# An antibody Fv against an Asp23/Gls24 family protein

A leucine at the end of a helix is the landmark of this site, a hydrophobic side chain set just ahead of a loop aspartate on a largely polar helical surface. It belongs to the target, an Asp23/Gls24 family envelope stress response protein from Mycoplasmatota.

Target sequence: MNVITVSSGLNQTYSVSEDVLIQLIQQCASEVGNIKLDGTPKIVFNKDFSNASFIIDVKVKRNKNLGEVIDQFTSEFQSRFESLIDIKPQNIRVCFTDNY

Starting Fv: VH: QVQLQQSDAELVKPGASVKISCKASGYTFTNSEMHWVKQKPEQGLEWIGYIILFRARLKYNEKFKGKATLTADKSSSTAYMQLNSLTSEDSAVYFCKMKHSEYWGQGTTLTVSS VL: DIVMTQSQKFMSTSLGNRVSVTCKASQNIGAKAAWFQQKPGQSPKTLIYSAKYIYSGVPDRFTGSGSGTDFTLTINNVQSEDLAEYFCQQSKSGKGTFGGGTKLEIK

Predicted structure:
């Protein structure tokens, strides 16, 4: 089962699905700008549902600073993930694949 | 895109209470942290607090504890801020904003006048 | 609580010039600073987040710099539409405290 389970106050839990995490990544790319996802992000869920690791292939707009754009995207993704789940992602690997 | 629509301007008497609403459209789980900001005429911005629409988490600026109460209705994607025991110092424009998308509501003007 | 101080309340410049707005935090906040623009009668707009990253749709003539306690918003080639008030904000503590603002005028 591909989820992350989050405690929400006393005696409450909720689970975040793979689809929600993919939507989060897609929205980060769209709103940060100068970056596009290359294919579907790959998510490796912890067996105990505590967290996940992320492999995200990206294209970066021609004539933009590669490091800055990727750092901007990674920072935004981590920030939104923390707001949703209250912890940092296990691991984030962003792979540059091409310009666009 | 998130769009934030705030309730209409309010004119109220001192001592009363008011509840300002902020309805988010286009909202998803990925952008649920709603902040509230106060701005007095021709003055700076003052952070009041935030509430996360999706889960029970909120935080207040200590200055506004007891003055402001933040609530949310997840089913309508609406955040509320109630201001109590109003005085002329509460006269201001109040904004809601989503943290991660940096969208701001249009502002709700509150005038506290005898 | 973290106090953000903008020591210049007013600044004047001419079209095409370069202007720098400064902001000082009362304690080290790393890079957790943001900059906002507010024109009269409008809601604030995000310019810069995490001290240096330009938000989507913001002209490249806006840049942010700094870390720790000292932060700077720089506007290159000032345009007439840049006439506004500029605010810094810290987010280190999860509380979003603002600086007092700096009004930019064109002389």

All structures and changes in binding described here come from prediction, and none has been measured. Numbering is sequential along each chain. Antibody residues are marked VH or VL, and unmarked residues belong to the target. Each variant is built on the working design, the best so far, and compared with it.

## The helix end at Ser83 and Leu84

VH N31I in CDR-H1 and VH I52L in CDR-H2 are together predicted to boost binding greatly. The starting Fv has no reliable docked position, so there are no earlier contacts to compare. VH Ile31 now rests against Val20, Leu24 and Leu84, while VH Leu52 only grazes Ser83. Replacing a polar amide with a branched hydrocarbon plausibly suits this nonpolar patch, although the substitutions are not tested separately. The pair becomes the working design.

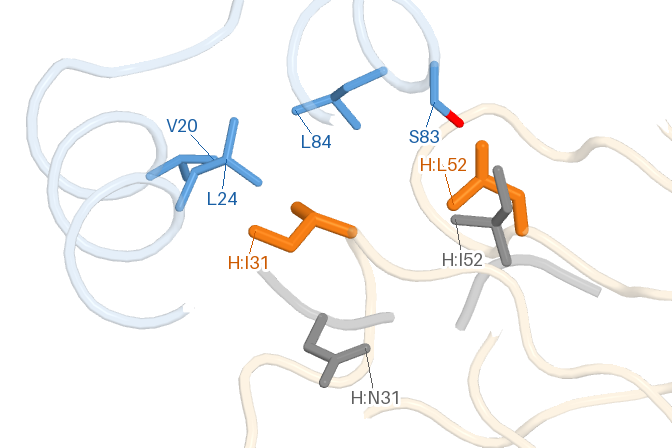
VH N31I and I52L near Val20, Leu24, Ser83 and Leu84, with the old binder laid onto the new pose, old side chains gray, new ones orange and target residues blue. The close-ups each come from a single predicted structure, whose polar contacts are dashed; the text goes by what most predictions agree on, which may be fewer bonds.

With VH E33Q in CDR-H1, predicted affinity is higher. The glutamate hydrogen-bonds to Ser83, whereas the glutamine scarcely reaches it. VH His100 takes over that bond, VH Ser101 bonds to Gln27 and VH Arg55 meets Val6, though VH Ile31 slips off Leu24. Removing a charge that is costly to bury may help the surrounding loops settle. The substitution is kept.

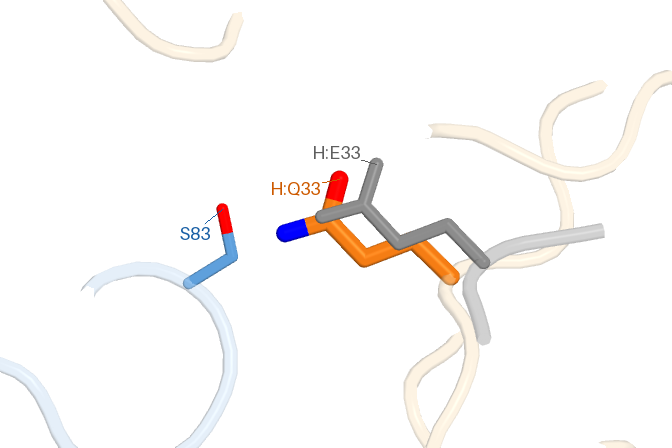
VH E33Q beside Ser83.

## The helical face from Gln23 to Gln72

The next variant combines VH T28I in CDR-H1, VH S101G in CDR-H3 and VL Y53W in CDR-L2, and is predicted to boost binding. VH Thr28 only brushes Gln27, but isoleucine lies against both Gln23 and Gln27. The larger ring of VL Trp53 extends the tyrosine's contact with Gln72 to Asp71. VH Gly101 gives up the serine's bond to Gln27 and sits lightly by Glu31 and Arg80.

Elsewhere, VH Leu52 gains Leu84 and VH Tyr103 gains Glu31, while VH His100 loses its Ser83 bond. Broader packing may outweigh the lost bonds, but no one substitution can take the credit. All three are carried forward.

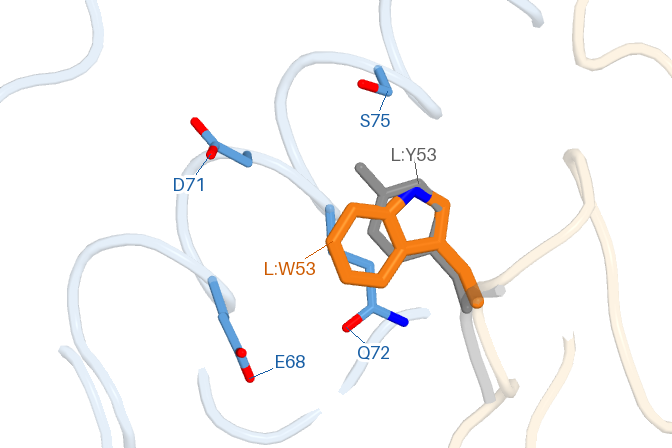
VL Y53W with Glu68, Asp71, Gln72 and Ser75.

VH I28L leaves predicted affinity about the same. Leucine holds Gln23 but releases Gln27, and VH Leu52 leaves Leu84. VH Arg55 meanwhile engages Val6 and the Ser7 backbone, which may compensate. The working design retains VH Ile28.

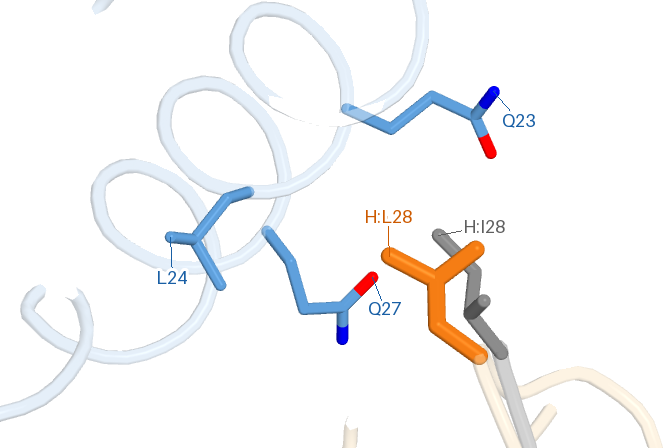
VH I28L with Gln23, Leu24 and Gln27.

## The Val20 patch and CDR-L2

For VH I31Y with VL W53Y and VL Y55V, both in CDR-L2, predicted binding is essentially unchanged. VH Tyr31 covers Val20 and Leu84 but misses Leu24, which the isoleucine again touches in the working design. VL Tyr53 keeps Gln72 and trades Asp71 for Ser75. VL Val55 loses the tyrosine's packing on Glu31 and its hydrogen bond to Glu76. These contacts do not explain why the losses cost so little, and opposing effects could be hidden. None of the substitutions is adopted.

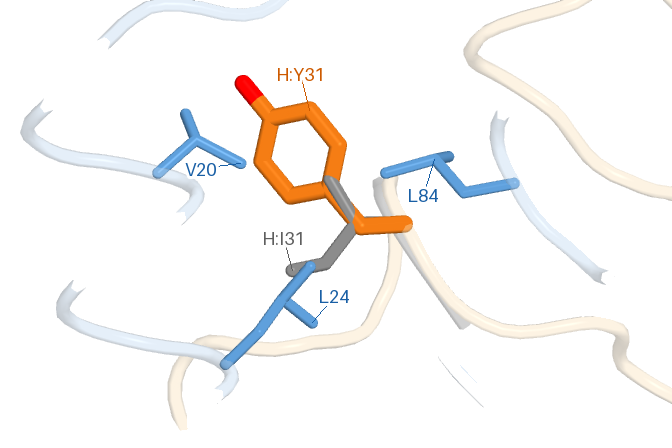
VH I31Y with Val20, Leu24 and Leu84.

VH I31P is predicted to diminish binding sharply. Of the isoleucine's partners Val20, Leu24 and Leu84, proline reaches only the last. CDR-H2 also loosens, with VH Leu52 leaving Leu84 and VH Phe54 leaving Val16 and Leu84. The short, backbone-constraining ring probably both underfills the patch and disturbs the neighboring loop. VH Ile31 stays.

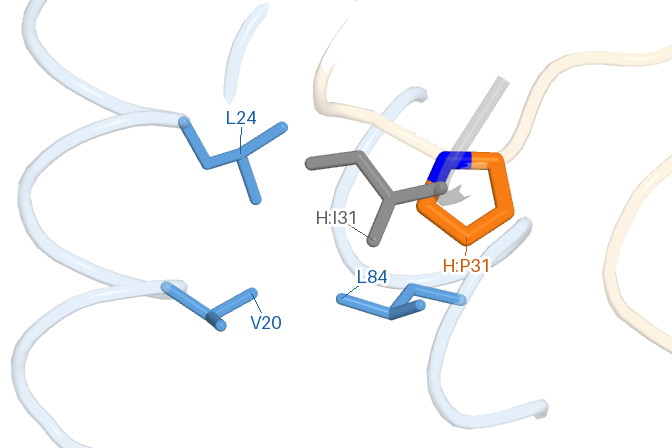
VH I31P with Val20, Leu24 and Leu84.

With VL W53A, predicted affinity is lower. Alanine still touches Gln72 but loses Asp71, and the hydrogen bonds to Gln72 from VL Tyr49 and the VL Ile54 backbone disappear. New contacts with Gln27, Glu31 and Gly33 do not make up the difference. Since tyrosine is tolerated here in combination, an aromatic ring may be what steadies this region. The tryptophan is retained.

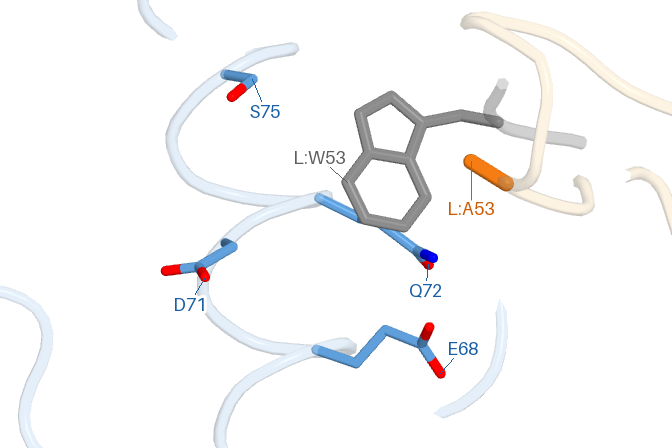
VL W53A with Glu68, Asp71, Gln72 and Ser75.

## Around Glu31 and Glu76

VL Y49F, in the framework just before CDR-L2, is predicted to diminish binding. Phenylalanine lies against Gln72 and Glu76 but cannot make the tyrosine's hydrogen bond to Gln72. Only a hydroxyl is removed and no other contact changes, so that bond is the likely cause. The tyrosine stays.

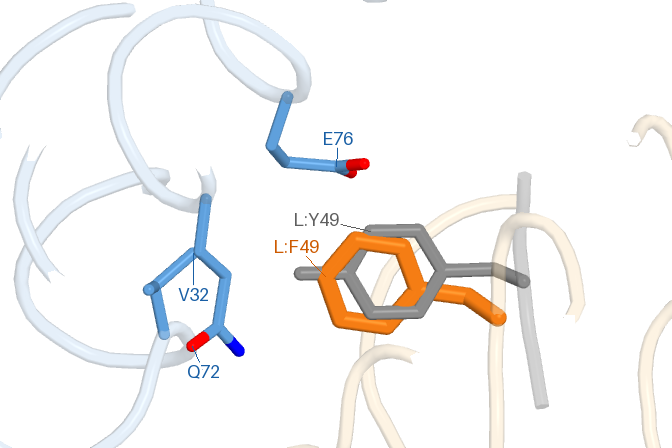
VL Y49F with Val32, Gln72 and Glu76.

VL S56R in CDR-L2 has little effect on predicted affinity. The serine pairs backbone to backbone with Glu31, whereas arginine leans on Glu31 and bonds to the Ser30 backbone, forming no salt bridge. VL Ile54 loses its Gln72 bond and VL Tyr55 leaves Glu31. The exchange appears roughly even and is not adopted.

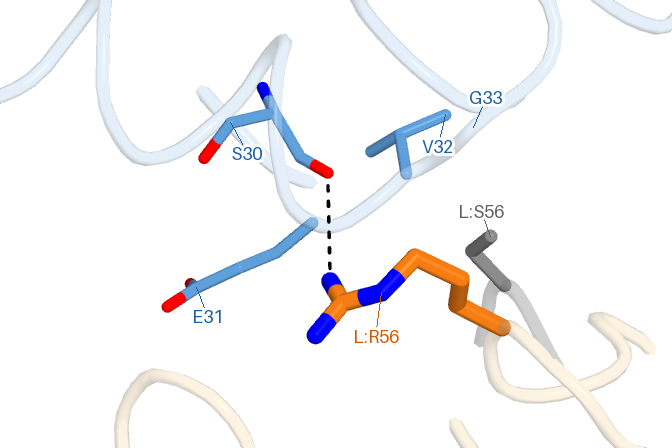
VL S56R with Ser30, Glu31, Val32 and Gly33.

Predicted affinity is lower when VH I31L is paired with VL Y49H. Leucine keeps Val20 and Leu84 but misses Leu24. Histidine still packs against Glu76 and now bonds to it, abandoning Gln72. VH Leu52 also leaves Leu84, and VL Tyr55 leaves Glu31. The missing Gln72 bond echoes VL Y49F, though either substitution could be responsible. Both are dropped.

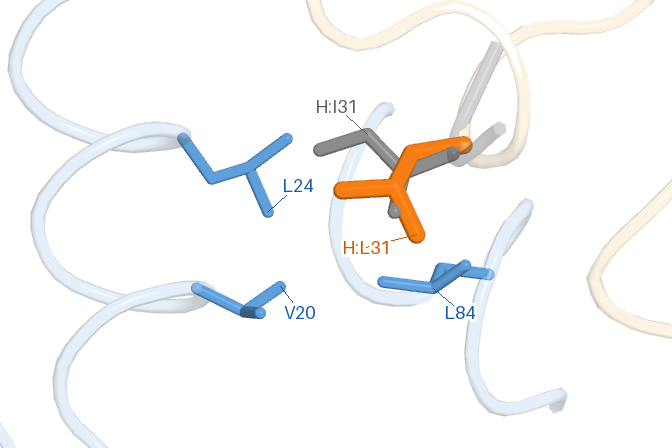
VH I31L with Val20, Leu24 and Leu84.

## Beside Gln27

VH Y27E in CDR-H1 with VH Y103G in CDR-H3 leaves predicted affinity about level. Each tyrosine packs against and hydrogen-bonds to its partner, VH Tyr27 with Gln27 and VH Tyr103 with Glu31. The glutamate merely skims Gln23, and the glycine has no lasting contact. Gains elsewhere may offset this, as VH Phe54 reaches Ser15, VH Arg55 reaches Val6 and VH Lys99 bonds to Ser83. The working design keeps both tyrosines.

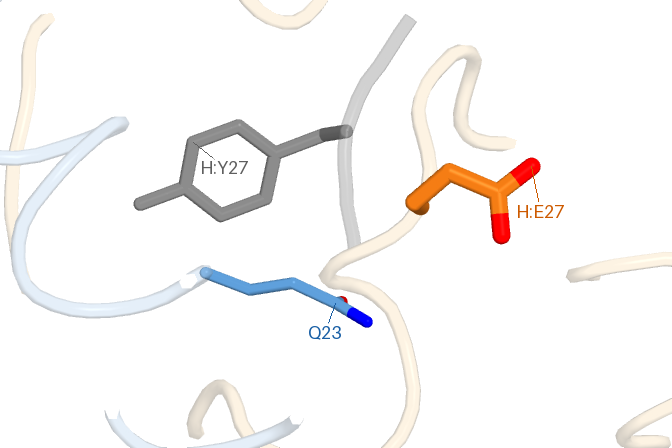
VH Y27E near Gln23, with the old binder laid onto the new pose.

VH Y27R is predicted to diminish binding. Like glutamate, arginine gives up Gln27 and only skims Gln23, but here no new contacts appear elsewhere. That lack of compensation may account for the difference. The variant is set aside.

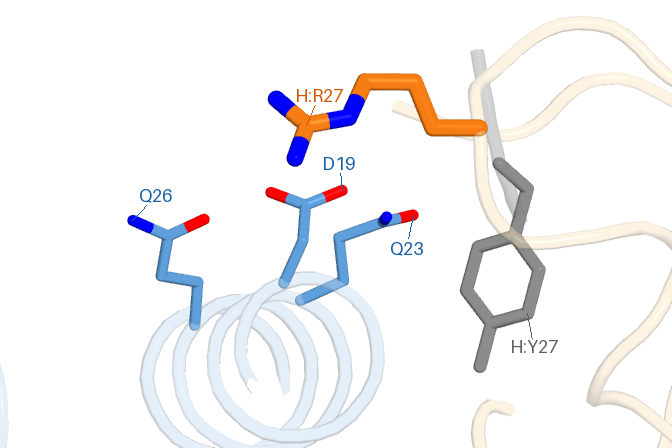
VH Y27R near Asp19, Gln23 and Gln26, with the old binder laid onto the new pose.

## Asp86, the strands and the Leu84 surroundings

With VH Q33S in CDR-H1 and VH R57H in CDR-H2, predicted affinity is lower. Serine loses the glutamine's faint touch on Ser83, and the shorter, mostly neutral histidine loses the arginine's salt bridge to Asp86. VH Leu52 leaves Leu84, and VH His100 loses its bond to Ser79. The salt bridge is a plausible cause but is not isolated. Neither substitution is kept.

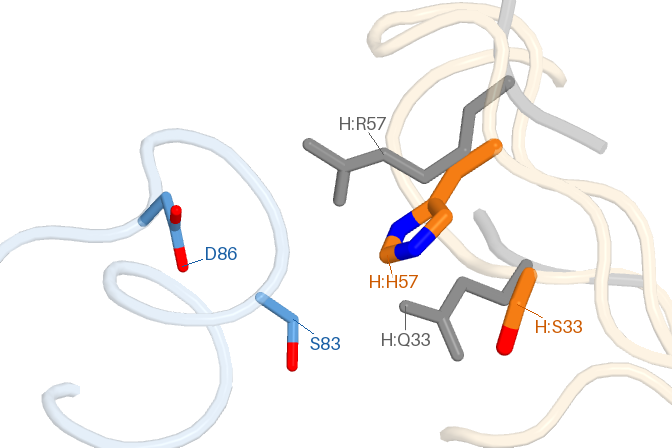
VH R57H and Q33S with Ser83 and Asp86.

VH F54L in CDR-H2 is predicted to boost binding. Phenylalanine packs against Val16 and Leu84, while leucine only brushes these and Tyr14. However, VH Arg55 now lies on Val6 and bonds to the Ser7 backbone, and VL Tyr55 packs against Glu76. The smaller side chain may let the loop sit better against the strand, although similar VH Arg55 contacts bring no net gain with VH I28L. This becomes the working design.

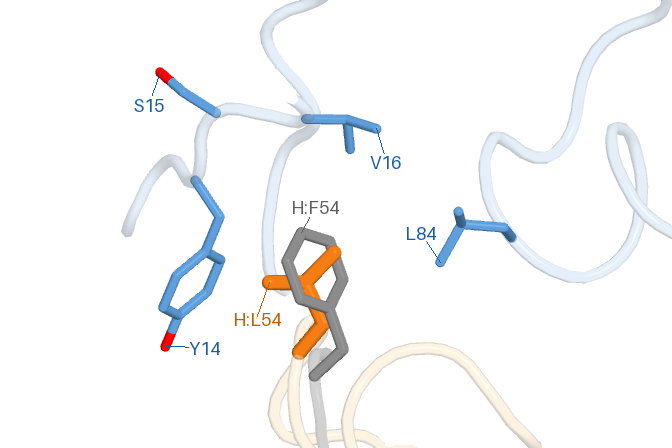
VH F54L with Tyr14, Ser15, Val16 and Leu84.

Combining VH I31L with VH G101A in CDR-H3 is predicted to diminish binding greatly. Leucine touches Val20 and Leu84, just as isoleucine does in this working design. Alanine keeps the glycine's light contact with Glu31 but not with Arg80. VH His100 trades its Ser79 bond for a backbone bond to Arg80, VH Tyr103 loses Glu31, and VH Leu54 gains Leu84. The added methyl may displace CDR-H3, but VH Leu31 appears in both this setback and an earlier one, so the blame is unresolved. Neither is adopted.

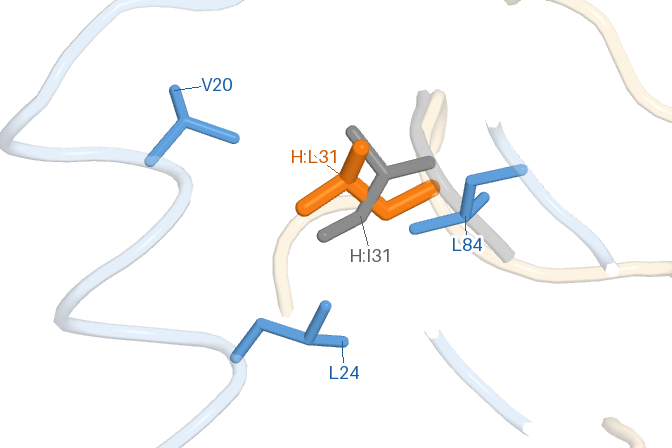
VH I31L with Val20, Leu24 and Leu84.

## The resulting interface

The best design overall is the VH F54L variant, which also carries VH T28I, N31I, E33Q, I52L and S101G, and VL Y53W. Its predicted affinity is far higher than that of the starting Fv, and its interface is modelled with confidence.

Final Fv: VH: QVQLQQSDAELVKPGASVKISCKASGYIFTISQMHWVKQKPEQGLEWIGYILLLRARLKYNEKFKGKATLTADKSSSTAYMQLNSLTSEDSAVYFCKMKHGEYWGQGTTLTVSS VL: DIVMTQSQKFMSTSLGNRVSVTCKASQNIGAKAAWFQQKPGQSPKTLIYSAKWIYSGVPDRFTGSGSGTDFTLTINNVQSEDLAEYFCQQSKSGKGTFGGGTKLEIK

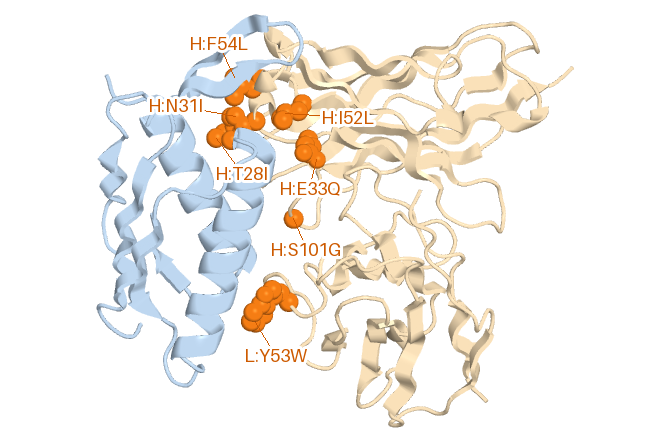
The whole final complex, with the target pale blue, the binder pale orange and side chains that differ from the start as orange spheres.

The predictions favor hydrophobic cover for Val20 and Leu84, supplied by VH Ile31 and Leu52, with leucine preferred to phenylalanine at VH 54. On one flank, VH Arg55 and Arg57 form salt bridges with Asp86, and VH Arg55 also grips the strand from Val6 to Ser8. On the other, Gln72 favors the hydroxyl of VL Tyr49 and an aromatic ring at VL 53. VH His100 holds Ser79 and Arg80, and an aliphatic residue at VH 28 covers Gln23. The tyrosines at VH 27, VH 103 and VL 55 add contacts but can be replaced in some combinations.

The predictions argue against proline at VH 31, glutamate at VH 33, arginine at VH 27, phenylalanine at VL 49 and alanine at VL 53. Leucine at VH 31, serine at VH 33, histidine at VH 57 or VL 49, and alanine at VH 101 also warrant caution, though each is predicted to diminish binding only as part of a pair.